# Designing a minibinder against an FeS cluster biogenesis protein

The binder covers a surface of exposed strands, their adjoining loops and one side of a helix on the target, a bacterial FeS cluster biogenesis domain-containing protein. All structures and binding outcomes here come from computation, not experiment.

Target sequence: MQPVIQTDIITVSSSAVQAIRELLNERKLEGYALRLFVSGKTCSGYQYGMSLDDAIAESDISFDADGIKVVVDNASIDYLKGAKLDFIDDERGKGFLVDNPNLALSCSCDSGGDGGGCCS

Starting binder, 63 residues: SRKIIIKYKDITITIVFEGGYITIYINEPGKLFIFEGSEDDPEAYKFIRKLYEKYKDAEIIEE

In silico complex, binder last:
């Protein structure tokens, strides 16, 4: 009845758990964890990445999502707090969605609009 | 393996062909969408074609 665990900084849906479990089984990657990380930064916000990884360091933040181990490196955790991992099926197709609106940066180029320059 | 990168404004789409699988990463500010499929899956190629049509004016890098 408690879908969110206090050690869970990232919300993982039941659909996402099932999809990840199927992916690991299909790829023969038993024991692998799902790693979430920041892959880059744009003017408008952070870019995220997701991978399957069996090399988990003790400095990494890990937690259990219904039998799936989810890992975030210590440097990325602040940028992934509040993120939601879901599995969706929409017009683009079906797949995984990582969404964290709390860190969608509004790169304010000042109200003056100086030729479209933003943080690089 | 083969990688195709489509860059359009603040959106980066990466298409990776590896190990008989196709993985498509669509990165937007604060959001990531990942499609995975087999290289034999027609839905994967249909999705790729739609991306090329939608982003035909984008910078495309093939590696």
């Amino acid at each position: 009845m408690q879908p969110v665990i206090q050690t869970d900084i990232i919300t993982v849906s039941s659909s996402a758990v099932q999809a990840i479990r199927e992916l690991l089984n299909e790829r023969k990657l038993e024991g692998y964890a799902l790693r979430l990380f920041v892959s880059g930064k744009t003017c408008s916000g952070y870019q995220y990445g997701m991978s399957l990884d069996d090399a988990i360091a003790e400095s990494d933040i890990s937690f259990d999502a219904d039998g799936i181990k989810v890992v975030v490196d210590n440097a990325s955790i602040d940028y992934l707090k509040g993120a939601k991992l879901d599995f969706i099926d929409d017009e683009r197709g079906k797949g995984f969605l990582v969404d964290n609106p709390n860190l969608a940066l509004s790169c304010s180029c000042d109200s003056g609009g100086d030729g479209g320059g933003c943080c690089s | 393996s083969r990688k195709i990168i489509i860059k359009y404004k603040d959106i980066t789409i990466t298409i990776v062909f590896e190990g008989g699988y196709i993985t498509i990463y669509i990165n937007e500010p604060g959001k990531l969408f990942i499609f995975e499929g087999s290289e034999d899956d027609p839905e994967a190629y249909k999705f790729i074609r739609k991306l090329y049509e939608k982003y035909k004016d984008a910078e495309i890098i093939e590696e």

Each round alters the working design, the best so far, and is compared with it. Substituted residues belong to the binder, and their contact partners to the target.

## Round 1

Problem: Binder Phe33, on strand 4, rests against target Ile88 and Gly95. What does F33D do?

Solution: The variant scores far below the working design. It cannot be placed reliably on the target, plausibly because a small, charged side chain suits this nonpolar patch poorly.

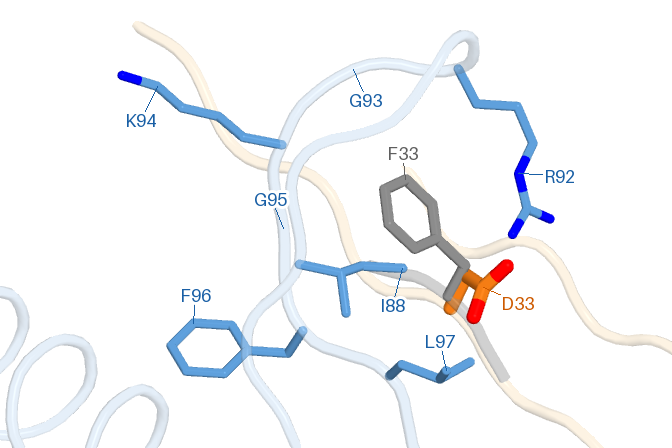
F33D, overlaid on the earlier pose near target Ile88 and Gly95, with the old side chain gray, the new one orange and target residues blue. In every panel, a dashed line is a polar contact in that particular model; the text counts only contacts that most of the models share.

## Round 2

Problem: Binder Tyr21, on strand 3, lies against target Arg27. How does Y21T fare?

Solution: The modelled interaction gets weaker. Threonine only grazes Arg27, and packing along binder strand 4 shifts. The broad ring probably offers arginine a better surface.

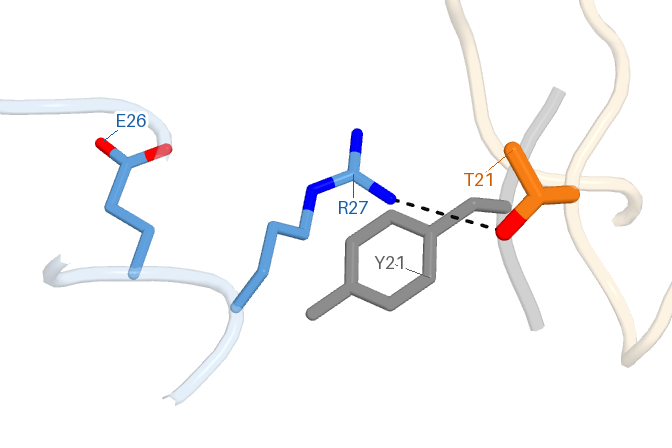
Y21T beside target Glu26 and Arg27.

## Round 3

Problem: Binder Thr12, on strand 2, hydrogen-bonds to target Gln47. What follows from T12L?

Solution: The two designs score about level, so threonine stays. Leucine packs against Gln47, perhaps making up for the lost hydrogen bond.

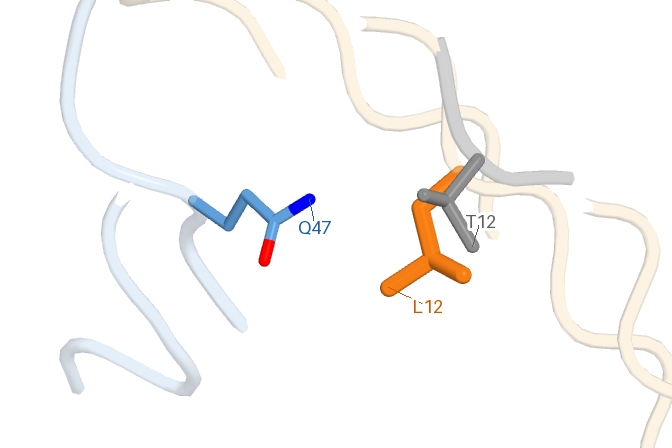
T12L beside target Gln47.

## Round 4

Problem: Binder Asn27, on strand 3, contacts target Gln47 and hydrogen-bonds to the Tyr48 backbone. What does N27R do?

Solution: It scores below the working design. No dependable binding arrangement emerges; arginine may be too long for this spot.

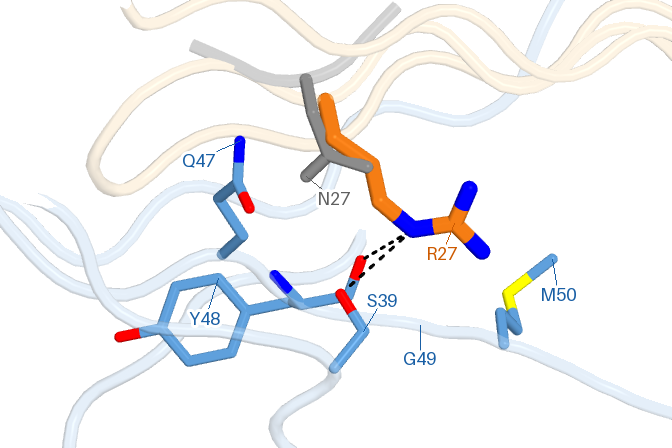
N27R near target Gln47, Tyr48 and Met50.

## Round 5

Problem: Phe47, in the binder's helix, hardly reaches target Arg92. How does F47L compare?

Solution: The modelled interaction gets much stronger, and this becomes the working design. Leu47 packs against Arg92, binder Lys50 gains a hydrogen bond to the target Glu91 backbone, and binder Ile34 meets Phe96. The smaller side chain may let the helix settle against the target loop.

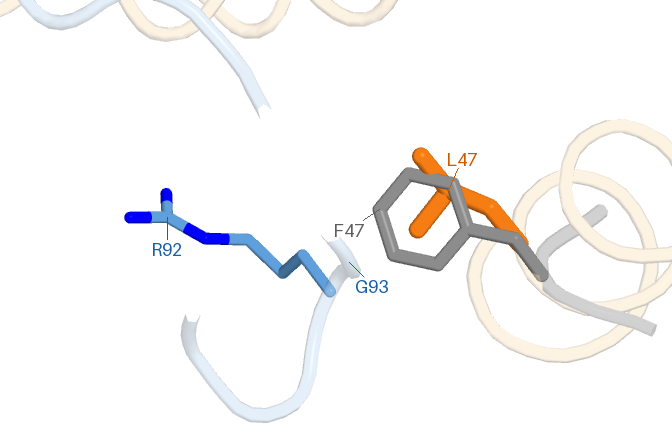
F47L beside target Arg92 and Gly93.

## Round 6

Problem: Binder loop residue Asp10 touches target Thr42 and hydrogen-bonds to Ser44. Binder Phe35, on strand 4, grazes Arg92 and Lys94, while Lys50 bonds to the Glu91 backbone. What does D10E/F35L/K50L do?

Solution: It scores far below the working design. Glu10 bonds to the Cys43 and Ser44 backbones and Leu35 makes little contact, but the helix loses its Glu91 bond and Arg92 packing. That loss may matter, though no substitution is isolated.

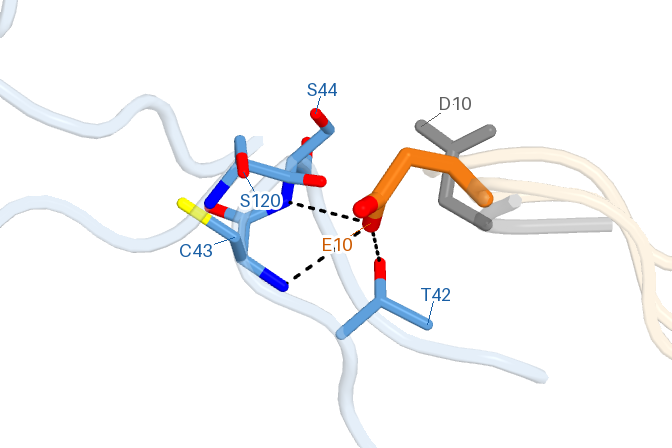
D10E near target Thr42, Cys43 and Ser44.

## Round 7

Problem: Binder Gly37, on strand 4, has no lasting target contact. What happens with G37I?

Solution: The modelled interaction gets much weaker. Isoleucine finds no partner either, and binder Tyr21, Phe33 and Ile34 lose packing on Arg27, Gly95 and Phe96, respectively. The effect seems indirect, perhaps through a backbone shape that needs glycine.

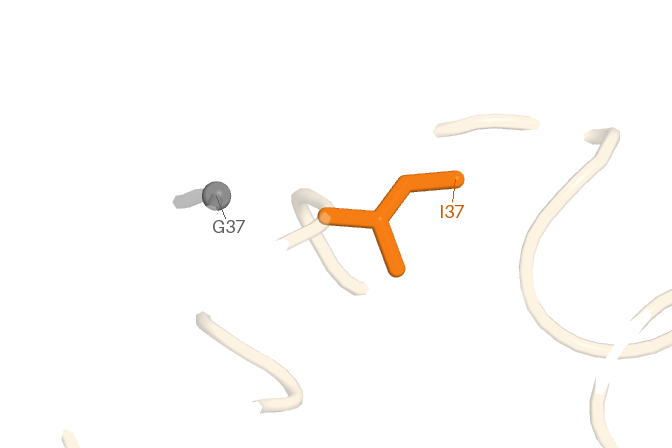
G37I, with no target residue near enough to draw.

## Round 8

Problem: On binder strand 4, Leu32 contacts target Tyr48, Gly49 and Val98, and Phe33 contacts Ile88, Arg92 and Gly95. Binder Leu47 also meets Arg92. How does L32V/F33R/L47V fare?

Solution: It scores below the working design. Val32 loses Gly49, Val47 scarcely reaches Arg92, and the bond to target Glu91 disappears. Arg33 forms a salt bridge with Asp90 but sits near positive Arg92. Reduced packing and repulsion could both contribute.

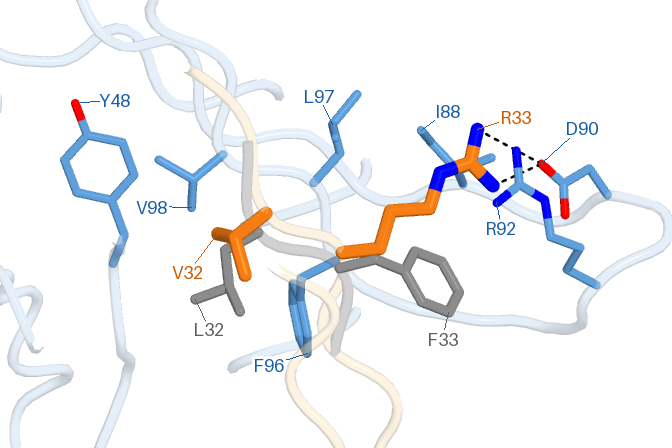
F33R and L32V near target Tyr48, Asp90, Arg92 and Val98.

## Round 9

Problem: Binder Thr12 bonds to target Gln47, Asn27 bonds to the Tyr48 backbone, and Leu32 covers Tyr48, Gly49 and Val98. What does T12I/N27V/L32V do?

Solution: The modelled interaction gets weaker. Both side-chain hydrogen bonds vanish, and Val32 keeps its backbone bond to Val98 but packs only against Tyr48. Valine may be too short there, although the three effects cannot be separated.

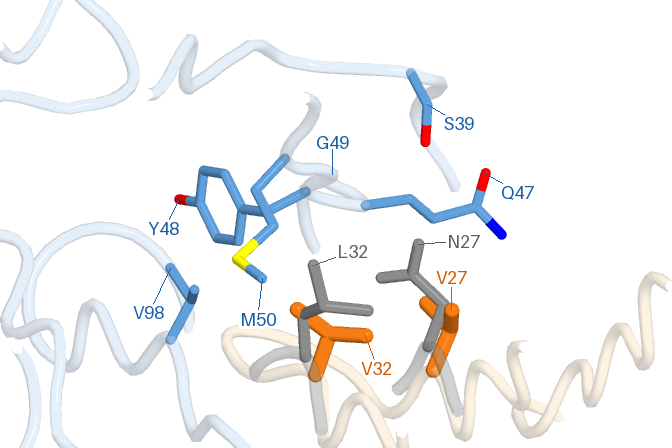
L32V and N27V near target Gln47, Tyr48 and Val98.

## Round 10

Problem: Binder Ile34, on strand 4, touches target Met50 and Phe96 and pairs with the Phe96 backbone. What follows from I34A?

Solution: The modelled interaction is about unchanged, and isoleucine stays. Alanine retains the backbone bond and the Met50 contact, suggesting that bulk is dispensable here.

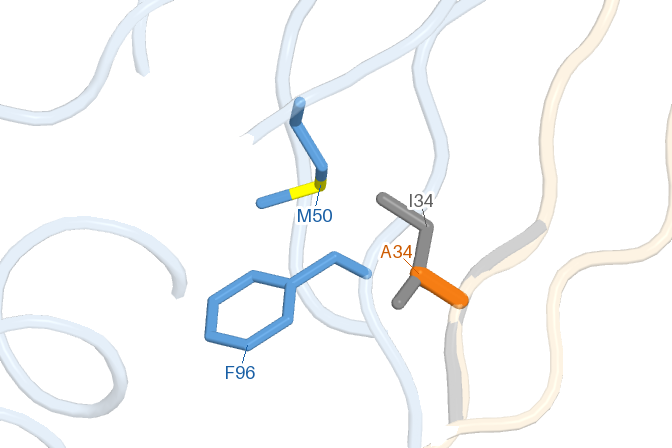
I34A beside target Met50 and Phe96.

## Round 11

Problem: On binder strand 4, Lys31 lies against target Leu97, while Glu36 touches Leu23 and forms a salt bridge with Arg27. Binder helix residue Tyr52 has no steady partner. How does K31G/E36F/Y52L compare?

Solution: It scores about level and is not kept. Gly31 gives up Leu97, Phe36 trades the salt bridge for packing on Met50 and Phe96, and Leu52 stays out of contact. Gains and losses may cancel.

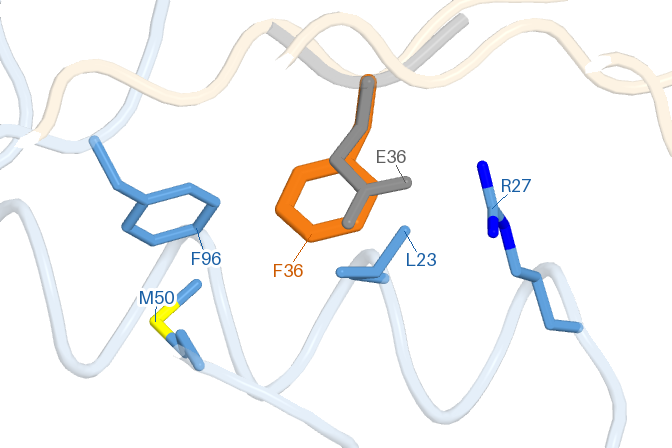
E36F among target Leu23, Arg27, Met50 and Phe96.

## Round 12

Problem: Binder Tyr21 rests on target Arg27, Phe35 brushes Arg92 and Lys94, and Lys50 bonds to the Glu91 backbone. What does Y21R/F35L/K50R do?

Solution: The variant falls far below the working design. Arg21 still touches Arg27 but brings like charges together, Leu35 remains marginal, and the helix loses its Glu91 and Arg92 contacts. Repulsion and a loosened helix are both plausible causes.

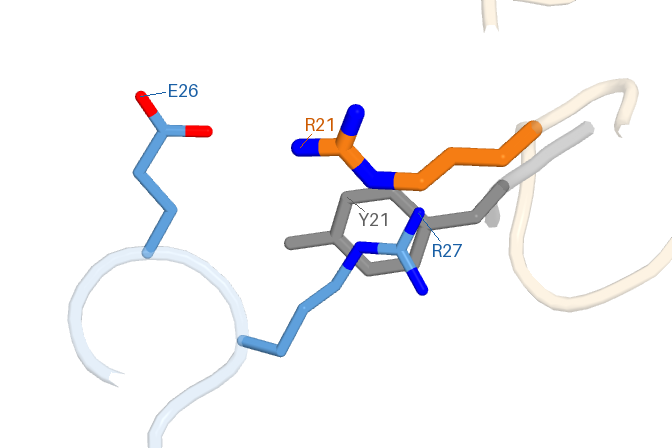
Y21R beside target Glu26 and Arg27.

## Round 13

Problem: Binder Glu36 touches target Leu23 and pairs with Arg27. What does E36F do alone?

Solution: It scores about the same, so glutamate stays. The ring contacts Leu23, Met50 and Phe96, and the backbones of binder Gly37 and Asp10 gain bonds to Arg27 and Gln47. These gains appear to offset the lost salt bridge.

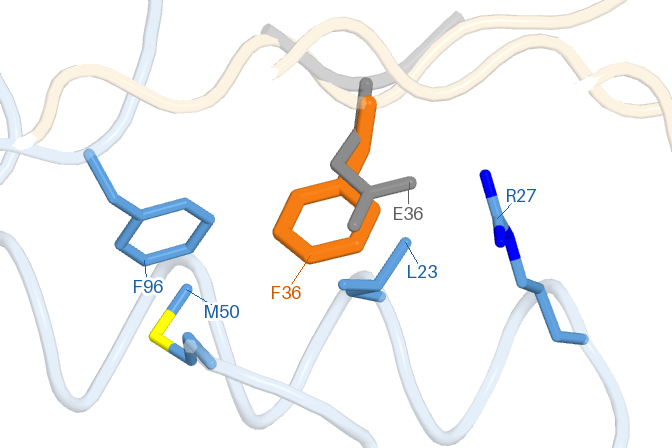
E36F near target Leu23, Arg27, Met50 and Phe96.

## Round 14

Problem: Binder Phe33 sits against target Ile88, Arg92 and Gly95. How does F33R fare alone?

Solution: The modelled interaction gets much weaker. Arg33 packs against Leu97 instead and lies close to positive Arg92, while the helix loses its Arg92 and Glu91 contacts. With either charge faring poorly, this position seems to prefer a neutral ring.

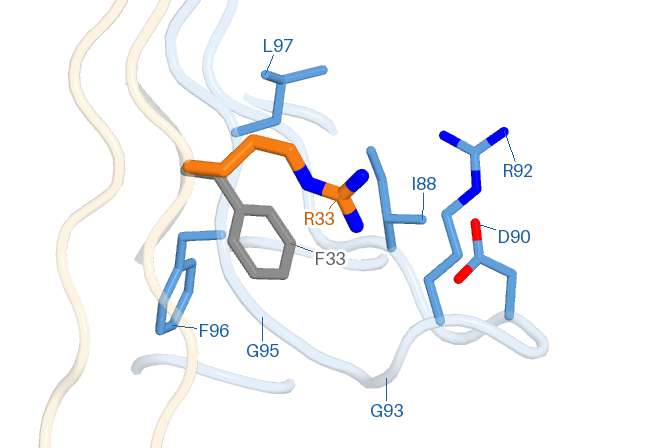
F33R near target Ile88, Arg92 and Leu97.

## Round 15

Problem: Binder Lys31 contacts target Leu97, Ile34 contacts Met50 and Phe96, and Glu36 contacts Leu23 and Arg27. What follows from K31R/I34A/E36F?

Solution: It scores above the working design and replaces it. Arg31 keeps Leu97 and adds a salt bridge to Asp99, Ala34 keeps its backbone bond, and Phe36 covers Leu23, Arg27, Met50 and Phe96. Binder Tyr25 also gains packing on Met50. I34A and E36F were each neutral alone, so the gain may come from the new salt bridge, from alanine making room for the ring, or both.

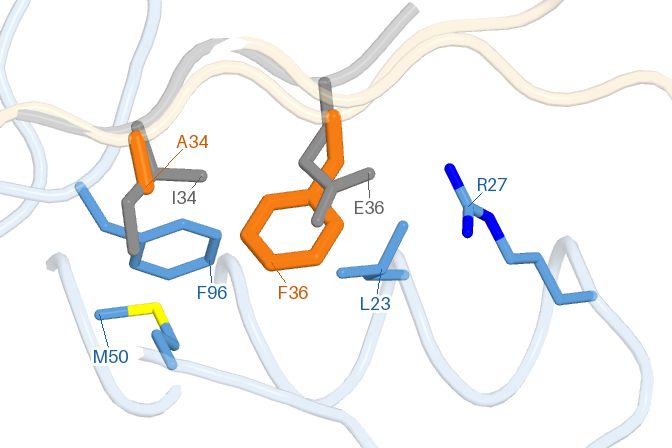
E36F and I34A among target Leu23, Arg27, Met50 and Phe96.

## Round 16

Problem: Binder loop residue Gly30 makes backbone bonds with target Tyr46 and Asn100. Binder Phe33 and Phe36 cover the patches around Ile88 and Leu23. What does G30L/F33S/F36G do?

Solution: The modelled interaction gets much weaker. Leu30 touches Leu103 but loses the Tyr46 bond, while Ser33 and Gly36 scarcely reach the target. Removing both rings and disturbing the backbone pairing probably share the blame.

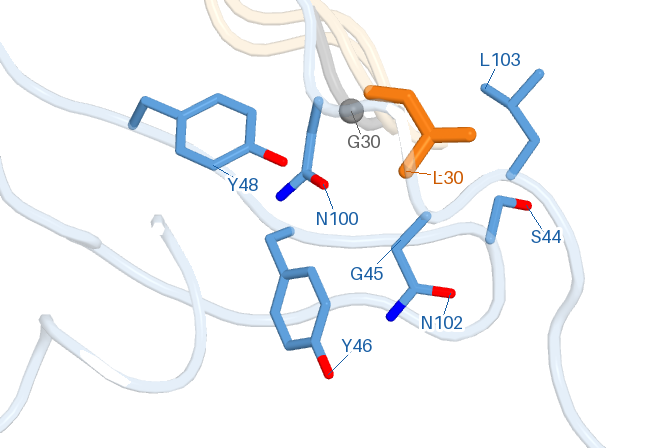
G30L near target Tyr46, Asn100 and Leu103.

## Round 17

Problem: On binder strand 3, Thr23 has no steady partner, Tyr25 touches target Met50 and bonds to its backbone, and Asn27 touches Gln47 and bonds to the Tyr48 backbone. How does T23D/Y25F/N27A compare?

Solution: The modelled interaction gets stronger, and all three substitutions are carried forward. Asp23 forms a salt bridge with target Arg27, while Phe25 and Ala27 keep their packing without the hydrogen bonds. Giving Arg27 an acidic partner again is a plausible but untested explanation.

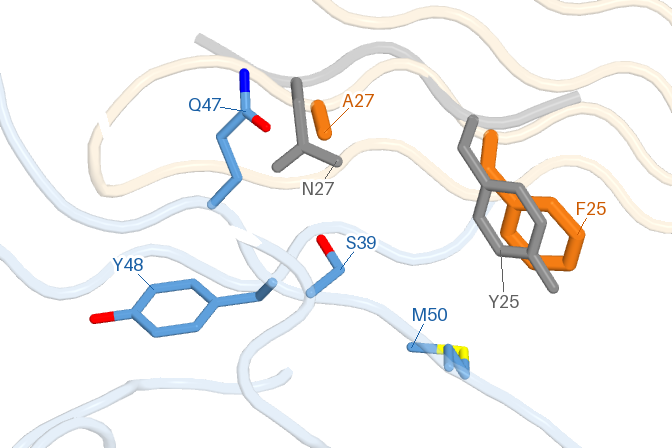
N27A and Y25F near target Gln47, Tyr48 and Met50.

## Round 18

Problem: Binder Lys50 hydrogen-bonds to the target Glu91 backbone. What does K50R do alone?

Solution: The designs score about level, and lysine stays. Arginine makes the same bond, so either long, positive side chain seems adequate in this design.

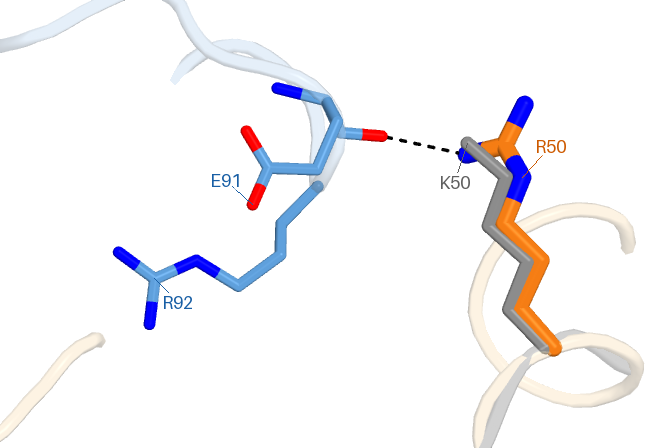
K50R beside target Glu91 and Arg92.

## Round 19

Problem: Binder Phe25 rests on target Met50, Leu32 covers Tyr48, Gly49, Met50 and Val98, and Phe35 grazes Arg92 and Lys94. What happens with F25V/L32Q/F35Y?

Solution: It scores far below the working design. Tyr35 gains packing on Gly93 and Lys94, but binder Val25 and Ala34 lose theirs on Met50. Gln32 keeps leucine's contacts and adds a bond to the Met50 backbone. Burying its polar amide and uncovering Met50 may outweigh the gains.

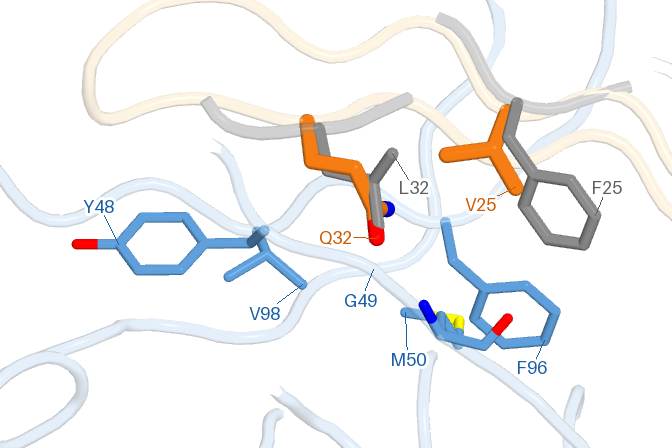
L32Q and F25V near target Tyr48, Met50 and Val98.

## What this target wants from a binder

The best design comes from round 17. It carries T23D/Y25F/N27A/K31R/I34A/E36F/F47L and scores far above the start.

Final sequence: SRKIIIKYKDITITIVFEGGYIDIFIAEPGRLFAFFGSEDDPEAYKLIRKLYEKYKDAEIIEE

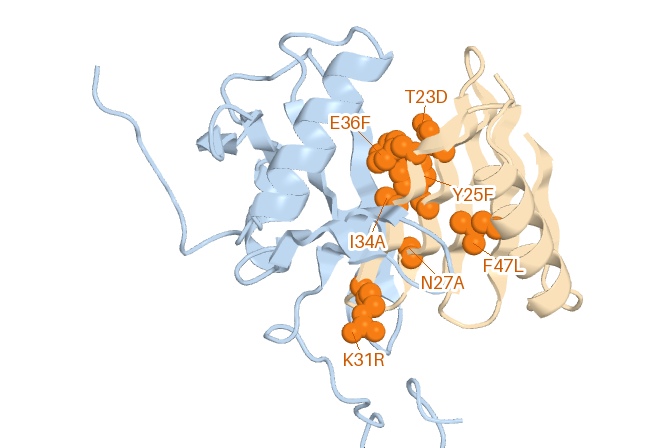
The final complex, with the target pale blue, the binder pale orange and side chains that differ from the start as orange spheres.

The predictions favor a binder whose backbone pairs with the target through positions 30, 32 and 34, backed by nonpolar side chains. Leu32 covers target Tyr48 and Val98, Phe33 sits against Ile88 and Arg92, and a ring at 25 rests on Met50. Position 34 can be small, beside Phe36 on the target's Leu23, Met50 and Phe96 patch. Leucine at binder position 47 gives the clearest single predicted gain, with Lys50 or Arg50 reaching the target Glu91 backbone.

Around this core, the predictions favor Tyr21 and Asp23 against target Arg27, and Arg31 against target Asp99, though both salt bridges arrived alongside other substitutions.

They disfavor charge at binder position 33, arginine at 27, isoleucine in place of Gly37 and loss of the ring at 21. Replacing Leu32 or Phe35 always accompanies a weaker modelled interaction, but only in combinations, so those warnings are less certain.